Engineer: The target is a porin family protein from Rhodobacterales: MQRLLIALTATAAMALPAAAEVELSFYTGVQEVFSSHVRGEDSNGDDFDFLADWEGKSFEMPPHWGVRATWWRSERLGFGVEFEHTKAYASDATREEFGFDTLEFTDGLNSLTANVFYRWPGIWAEGKITPYVGAGVGLAIPHVEVTRTGSDDETFEYQLAGPSAMIAAGVSYALNEKWALFGEYKSTFSMVSTDLDGGGNLDSNMSTWGINLGVSYSF

The starting design is a 67-residue minibinder: MSEKILKLAREFKAAVLKAAKKGPEGITEEDVEEAMRKFLKLASQYLKEGNENPNDFMTDVMNVLLE

Structure prediction before any mutation:
């Protein structure tokens, strides 16, 4: 009787999926934006095509931040969703040279991604440090802030702009069974396609890089 | 993009689609490892051919993925 119950219990435990660990993460950090071509047409029908220099202004408000939920289906493999708020300001020189009073995504060059993560649980520091990599795809949701010099038309709104992708690599440090700190390199790519108020369009394929520091809670 | 880059990008796309068809419940560690290897091979070849601009790289990769 007892041996049969132990065997049935072991079999039932192996037949049940392990409860998925859910990890909630919040981070902030520093980020920069690579130069990118900005192309389009303003409300007067004037074309533009130029290389913009972007600034992240990581130490100015609003901050760069993000939130992530990861369902660890196994010890190594997790799936999740992430919202990231990044910023991009065209440099003063870019705006002055190419005729913009405002050219920025400062209420966010935001993204919403579905992610996959792969980790090596606890392989360092006597089980406390877990290196990981991740990738995701989703949508760019910029707050478009564009005003041409001499124009009354101002774009100042959120738009659904196009596809976005991310890659990340980092390390997690376990504080206890529930809490961890993490440091992460993250790079994003967004195909930003926007409409301008009063007519026209503005498009740019934008890449970012940054260092994220954050906290996670697992339950 | 060179024919070699295009071939590697299509191999990467194939690995991604194979995994994506399985969904979150069916994707294996081997699927992820294969996709990672394909991506790294593609990126390495891109750098070897002298293009160090990550925006150009990701534009090319995304255009292949979206074909």
């Amino acid at each position: 009787m007892q041996r049969l119950l132990i065997a049935l219990t072991a079999t039932a435990a192996m037949a049940l999926p392990a409860a998925a660990e859910v990890e909630l993460s919040f981070y902030t950090g520093v980020q920069e934006v690579f130069s990118s071509h900005v192309r389009g047409e303003d409300s007067n029908g004037d074309d533009f095509d130029f290389l913009a220099d972007w600034e992240g202004k990581s130490f100015e408000m609003p901050p760069h931040w993000g939130v992530r939920a990861t369902w660890w289906r196994s010890e190594r493999l997790g799936f999740g969703v992430e919202f990231e708020h990044t910023k991009a300001y065209a440099s003063d020189a870019t705006r002055e040279e190419f005729g913009f009073d405002t050219l920025e995504f400062t209420d966010g060059l935001n993204s919403l991604t579905a992610n996959v993560f792969y980790r090596w649980p606890g392989i360092w520091a006597e089980g406390k440090i877990t290196p990981y990599v991740g990738a995701g795809v989703g949508l760019a949701i910029p707050h478009v802030e564009v005003t041409r010099t001499g124009s009354d038309d101002e774009t100042f709104e959120y738009q659904l702009a196009g596809p976005s992708a991310m890659i990340a690599a980092g390390v997690s440090y376990a504080l206890n069974e529930k809490w961890a700190l993490f440091g992460e390199y993250k790079s994003t790519f967004s195909m930003v396609s926007t409409d301008l108020d009063g007519g026209g369009n503005l498009d740019s394929n934008m890449s970012t890089w940054g260092i994220n520091l954050g906290v996670s809670y697992s339950f | 993009m060179s024919e070699k880059i295009l071939k590697l990008a299509r191999e990467f796309k194939a690995a991604v689609l194979k995994a994506a068809k399985k969904g979150p419940e069916g994707i294996t560690e081997e699927d992820v490892e294969e996709a990672m290897r394909k991506f790294l091979k593609l990126a390495s070849q891109y750098l070897k051919e002298g293009n160090e601009n990550p925006n150009d790289f990701m534009t090319d990769v995304m255009n292949v993925l979206l074909e």

Where do they meet?

Analyst: Mostly on the target's strands. A binder loop carrying Pro24, Glu25 and Ile27 meets target Arg73 and Phe79. Binder helix 2 lies against target Arg76, Leu77 and Tyr118, and helix 3 against target Phe34, Phe189, Asn205 and Ser207. All structures and binding effects here are computed estimates, not measurements. Each step is compared with the incumbent, the best design so far.

Engineer: What's the predicted binding outcome of R37E?

Analyst: No meaningful shift. Neither arginine nor glutamate at this helix 2 position keeps a target contact, which may be why reversing the charge matters little. The starting design stays.

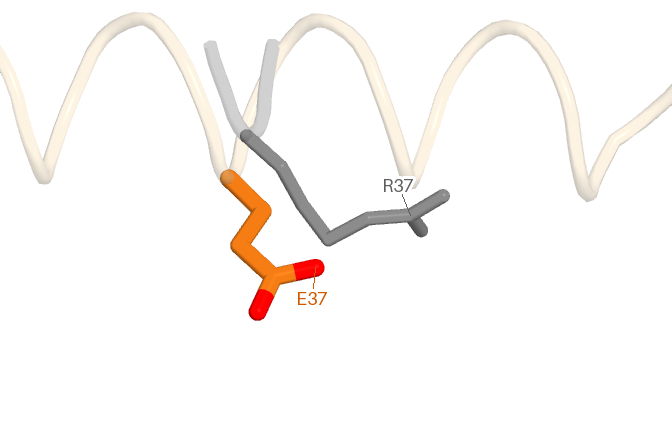
R37E, with no target residue near enough to draw; close-ups show old side chains in gray, new ones in orange and target residues in blue. Only one of the repeated predictions is pictured each time, with dashes for its possible hydrogen bonds; the text counts only contacts that most of the models share.

Engineer: Tell me plainly whether P54Q with N63D helps or harms binding.

Analyst: Helps, by prediction, and both swaps carry forward. In helix 3, Gln54 rests against target Phe34 as proline did, while Asp63, like asparagine, only grazes target Met191. These contacts don't explain the gain or show which swap earns it.

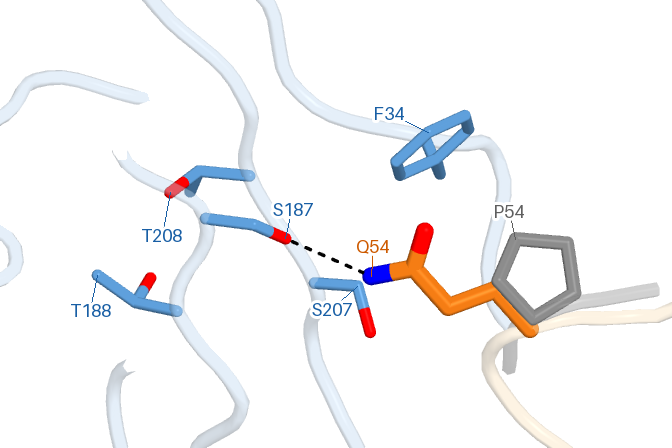
P54Q beside target Phe34, Ser187 and Ser207.

Engineer: Relative to the incumbent, would A20L, E29Y and N55G together be expected to raise or lower binding?

Analyst: Lower it sharply, most likely, with no reliable bound arrangement. In the incumbent, Glu29 in helix 2 lies against target Arg76, Leu77 and Tyr118, Asn55 in helix 3 hydrogen-bonds to target Ser207, and Ala20 in helix 1 brushes target Leu8. Glycine removes a bonding side chain and tyrosine adds bulk, but the blame can't be divided. All three are dropped.

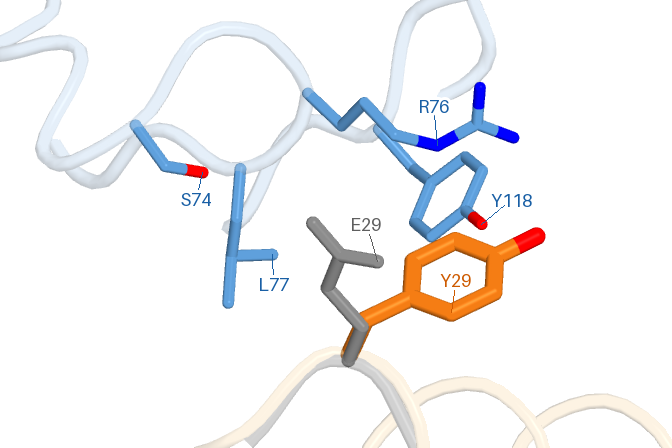
E29Y laid onto the earlier pose, near target Arg76, Leu77 and Tyr118.

Engineer: Would the binder bind better or worse after L40V and M58A?

Analyst: Far worse, the prediction suggests, and it can't be placed with confidence. Leu40 in helix 2 has no lasting target contact, but Met58 in helix 3 presses on target Phe189. Alanine is probably too short to cover that ring, though valine might also unsettle the binder's helix. The incumbent stays.

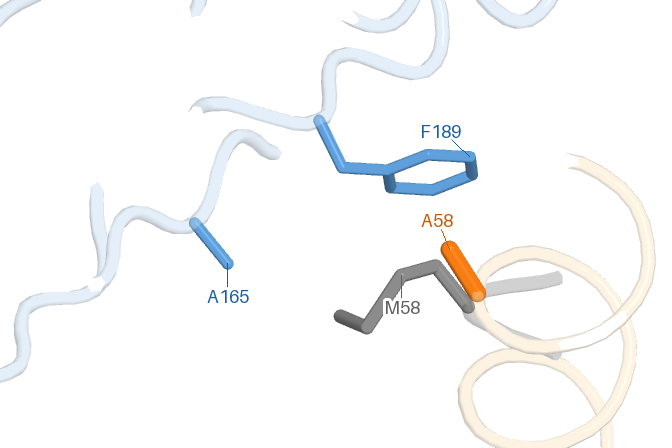
M58A laid onto the earlier pose, near target Ala165 and Phe189.

Engineer: After E25W and V32I, how well does it bind?

Analyst: Less well than before, as modelled, so neither is kept. Trp25 retains the loop's backbone hydrogen bond to target Arg73 and also leans on that residue. In helix 2, Val32 sits against target Leu77 and Tyr118, whereas Ile32 only skims Leu77 and Val116. Binder Met36 also loses Tyr118. The larger isoleucine may fit poorly, but its effect isn't isolated.

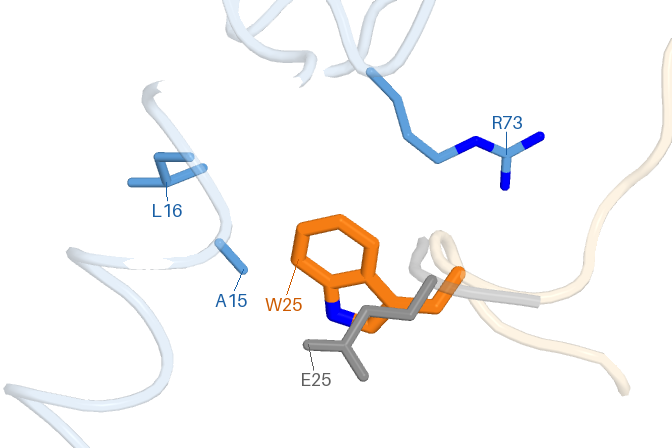
E25W beside target Ala15, Leu16 and Arg73.

Engineer: Do P24I, E25D and Q54P disrupt association with the target?

Analyst: Yes, predicted association suffers, and the incumbent stays. Binder positions 24 and 25 keep their backbone bonds to target Arg73, Ile24 still meets target Phe79, and Pro54 still meets target Phe34. Pro24's contact with target Ala15 disappears, but that alone doesn't identify the cause.

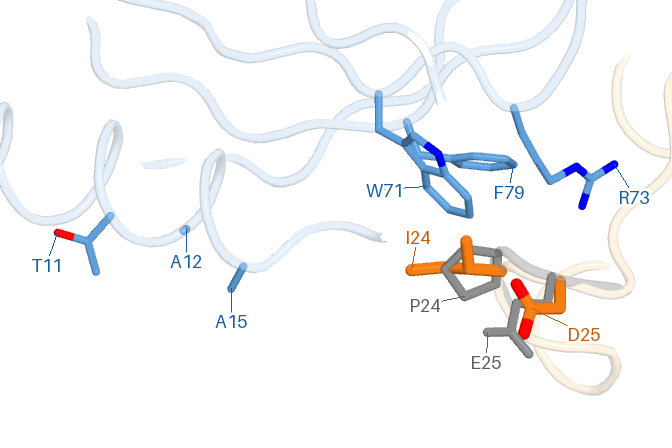
P24I and E25D beside target Ala15, Trp71, Arg73 and Phe79.

Engineer: What's the binding outcome of L47Q with Q54P?

Analyst: A predicted reduction, so both are dropped. Position 47 in helix 2 holds no target contact either way, and binder position 54 stays on target Phe34. Two losing steps now restore Pro54, which hints that glutamine suits the position better, although neither tests it alone.

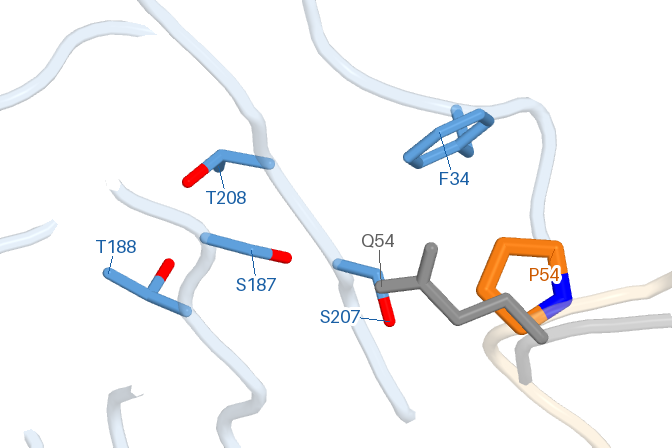
Q54P beside target Phe34, Ser187 and Ser207.

Engineer: Tell me plainly whether L17A with T59I helps or harms.

Analyst: Harms predicted binding badly, leaving no dependable complex. Thr59 in helix 3 touches target Phe189 and hydrogen-bonds to target Asn205, and isoleucine lacks its hydroxyl. Leu17 in helix 1 only brushes target Leu4, but shrinking it could weaken the binder's fold. Either swap might be responsible, and neither is kept.

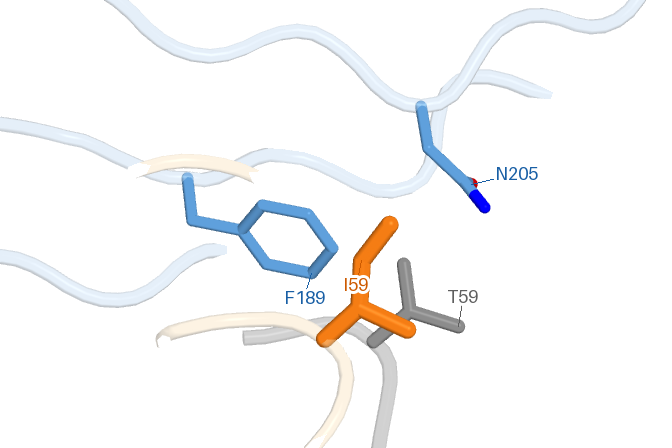
T59I beside target Phe189 and Asn205.

Engineer: Would E67F be expected to raise or lower binding?

Analyst: Lower it, most likely. The binder's terminal Glu67 just reaches target Met1, while phenylalanine finds no steady partner. An exposed hydrophobic ring may be unfavorable, though so faint a contact explains little. The incumbent stays.

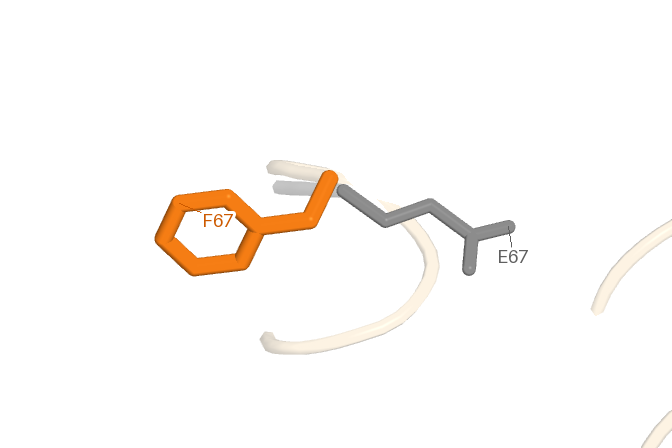
E67F, with no target residue near enough to draw.

Engineer: Would it bind better or worse after E29R?

Analyst: Much worse, by prediction, with no trustworthy placement, so the swap is dropped. This time the loss belongs to one position. Binder Glu29 nestles against target Arg76, Leu77 and Tyr118, and a longer, positive side chain plausibly repels Arg76 or crowds the patch.

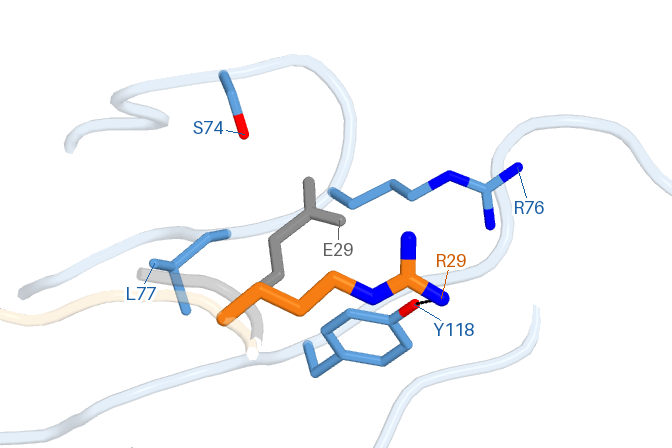
E29R beside target Arg76, Leu77 and Tyr118.

Engineer: After E25Q and E33R, how well does it bind?

Analyst: About as well as before, as computed, so the incumbent stays. Gln25 keeps the backbone bond to target Arg73 and adds contact with target Pro17. Arg33 in helix 2 touches and hydrogen-bonds to target Tyr118 just as glutamate does, suggesting either long polar side chain serves. Binder Met36 loses Tyr118 without an evident net cost.

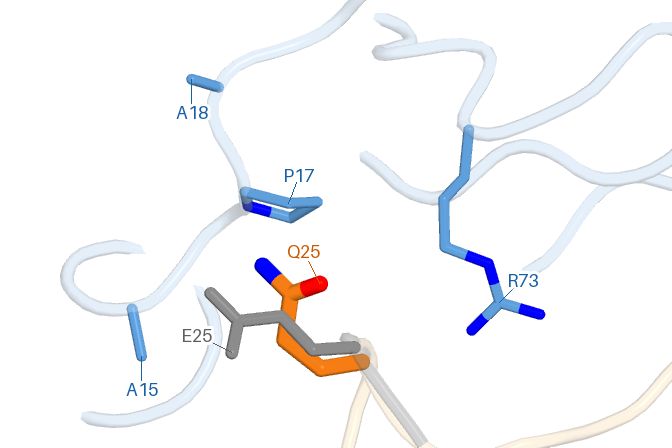
E25Q beside target Pro17 and Arg73.

Engineer: Do E29P and E67L disrupt association?

Analyst: Yes, it is predicted to weaken, and neither is kept. Pro29 holds target Arg76 and Leu77 but loses Tyr118, binder Pro24 comes off target Phe79, and Leu67 finds no partner. Binder Glu30 and Glu33 gain salt bridges to Arg76, which apparently don't compensate.

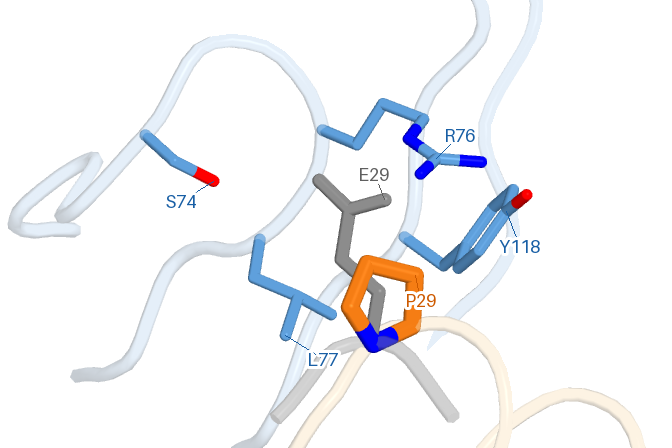
E29P beside target Arg76, Leu77 and Tyr118.

Engineer: What's the binding outcome of I27M?

Analyst: A predicted improvement, making a new incumbent. Met27 preserves the loop's backbone bond to target Arg73 and its contact with target Phe79, and also reaches target Val116. The longer, unbranched side chain seems to fill this hydrophobic patch better.

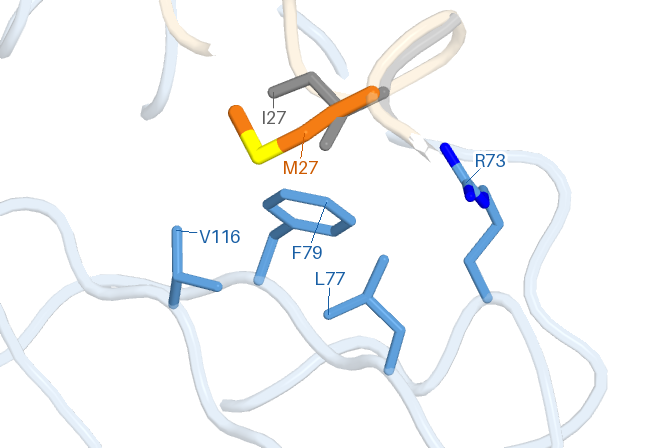
I27M beside target Arg73, Phe79 and Val116.

Engineer: Tell me plainly whether G26E, N53D and M58A together help or harm.

Analyst: They harm predicted binding severely, and no convincing complex emerges. In the binder's loops, Gly26 only grazes target Arg73 and Asn53 has no stable contact. Both steps containing M58A fail this way, pointing to Met58's contact with target Phe189, though losing a flexible glycine could also matter. All three are dropped.

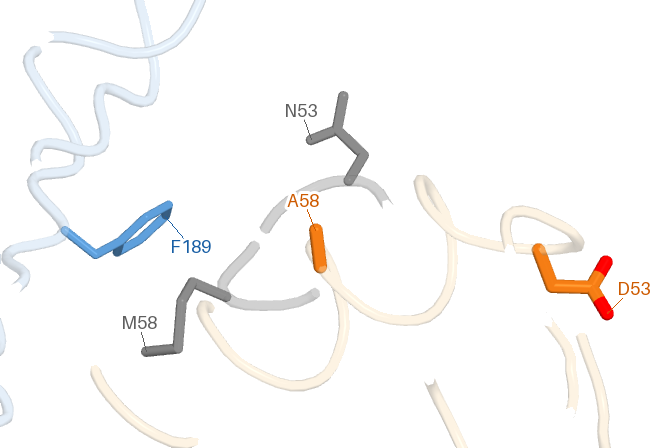
M58A and N53D laid onto the earlier pose, with target Phe189.

Engineer: Would P24A with T28E be expected to raise or lower binding?

Analyst: Lower it greatly, most likely. Ala24 keeps the contacts with target Arg73 and Phe79, and Glu28, in the same loop, loses only threonine's light touch on target Arg73 and Leu77. The contacts don't account for so large a drop. The incumbent stays.

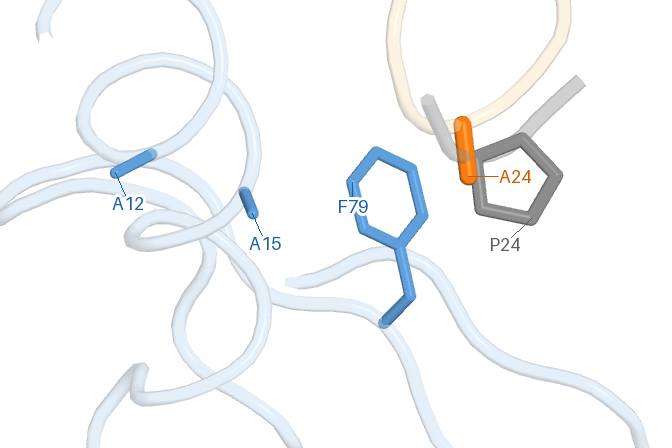
P24A beside target Ala12, Ala15 and Phe79.

Engineer: Would it bind better or worse after P24I, E25L and F39Y?

Analyst: Better, as modelled, and all three carry forward. Ile24 and Leu25 keep the loop's contacts and both settle against target Trp71, whose broad ring suits hydrophobic partners. Tyr39 in helix 2 reaches target Ile167, where phenylalanine had no steady contact, and binder Leu66 gains target Met191. No single swap gets the credit, and P24I also appears in an earlier losing combination.

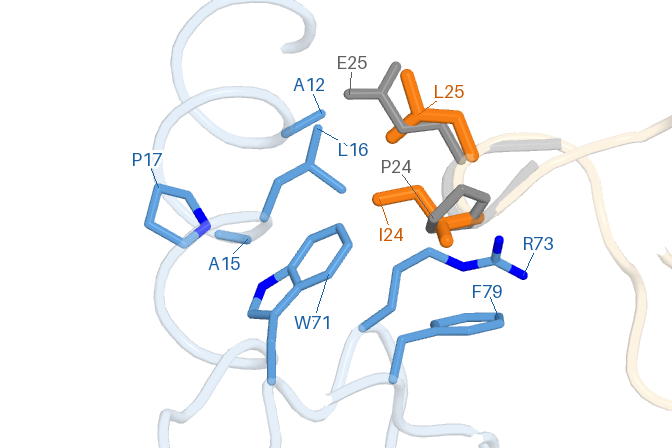
P24I and E25L beside target Trp71, Arg73 and Phe79.

Engineer: After L8E and M62F, how well does it bind?

Analyst: Probably about as well as before, the prediction says, so neither is kept. Position 8 in helix 1 has no lasting target contact either way. Phe62 in helix 3 keeps methionine's contact with target Phe189 and adds target Ala165 and Met191. Either the extra contact brings little or Glu8 offsets it.

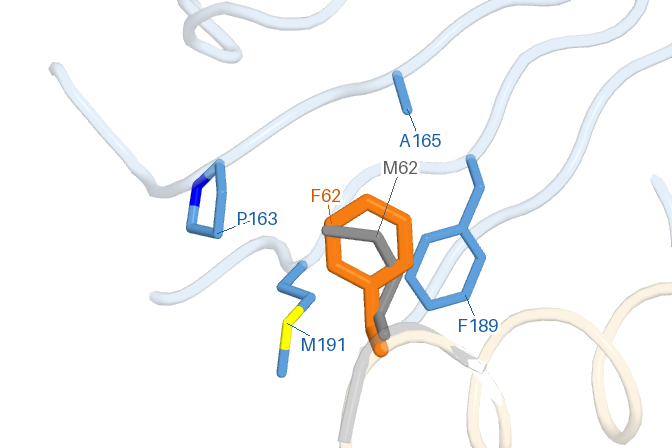
M62F beside target Ala165, Phe189 and Met191.

Engineer: Do L25V and M36L disrupt association?

Analyst: Yes, modelled association weakens, and the incumbent stays. Val25 keeps its backbone bond to target Arg73 but loses Trp71. In helix 2, Leu36 gives up target Tyr118 and merely skims target Val133, while binder Met27 loses target Val116. Both replacements have less reach, which may loosen the fit.

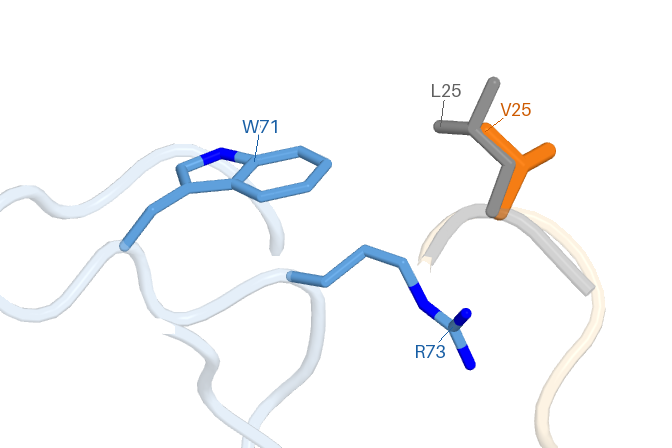
L25V beside target Trp71 and Arg73.

Engineer: Which design comes out best overall?

Analyst: The one carrying P24I, E25L, I27M, F39Y, P54Q and N63D. It is predicted to bind far better than the start, with a confidently modelled interface.

Its sequence is: MSEKILKLAREFKAAVLKAAKKGILGMTEEDVEEAMRKYLKLASQYLKEGNENQNDFMTDVMDVLLE

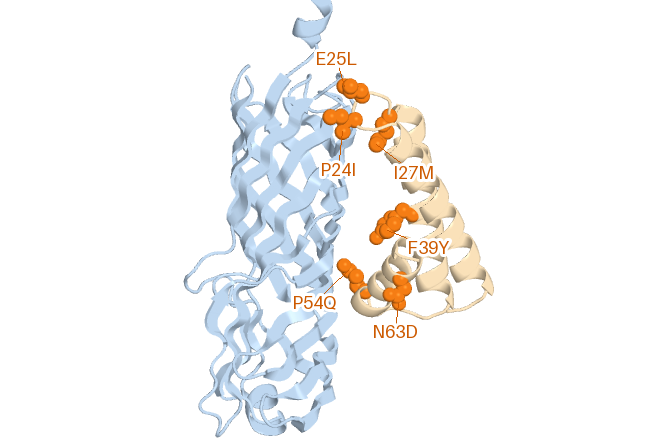
The final complex, with the target pale blue, the binder pale orange and side chains that differ from the start as orange spheres.

Engineer: What does this target want from a binder?

Analyst: The predictions favor hydrophobic coverage of its strands, supported by hydrogen bonds. In the binder's loop, Ile24, Leu25 and Met27 bond through the backbone to target Arg73, while their side chains together cover target Trp71, Phe79 and Val116.

In helix 2, they favor Glu29 beside target Arg76, compact Val32 and flexible Met36 around target Tyr118, and a long polar residue at 33 to bond with that tyrosine. Binder Tyr39 adds contact with target Ile167.

In helix 3, they favor Met58 and a large hydrophobic residue at 62 over target Phe189, with Leu66 on target Met191. The binder's polar Gln54, Asn55 and Thr59 supply hydrogen bonds to target Ser187, Asn205 and Ser207 in the final model.

The clearest things to avoid are arginine at binder position 29 and, less severely, phenylalanine at 67. Combined swaps also argue against alanine at 58, proline at 54, shorter side chains at 25 and 36, and stripping the polar groups from 55 or 59. P24A with T28E fares very poorly too, so keeping the main contacts is no guarantee of keeping predicted binding.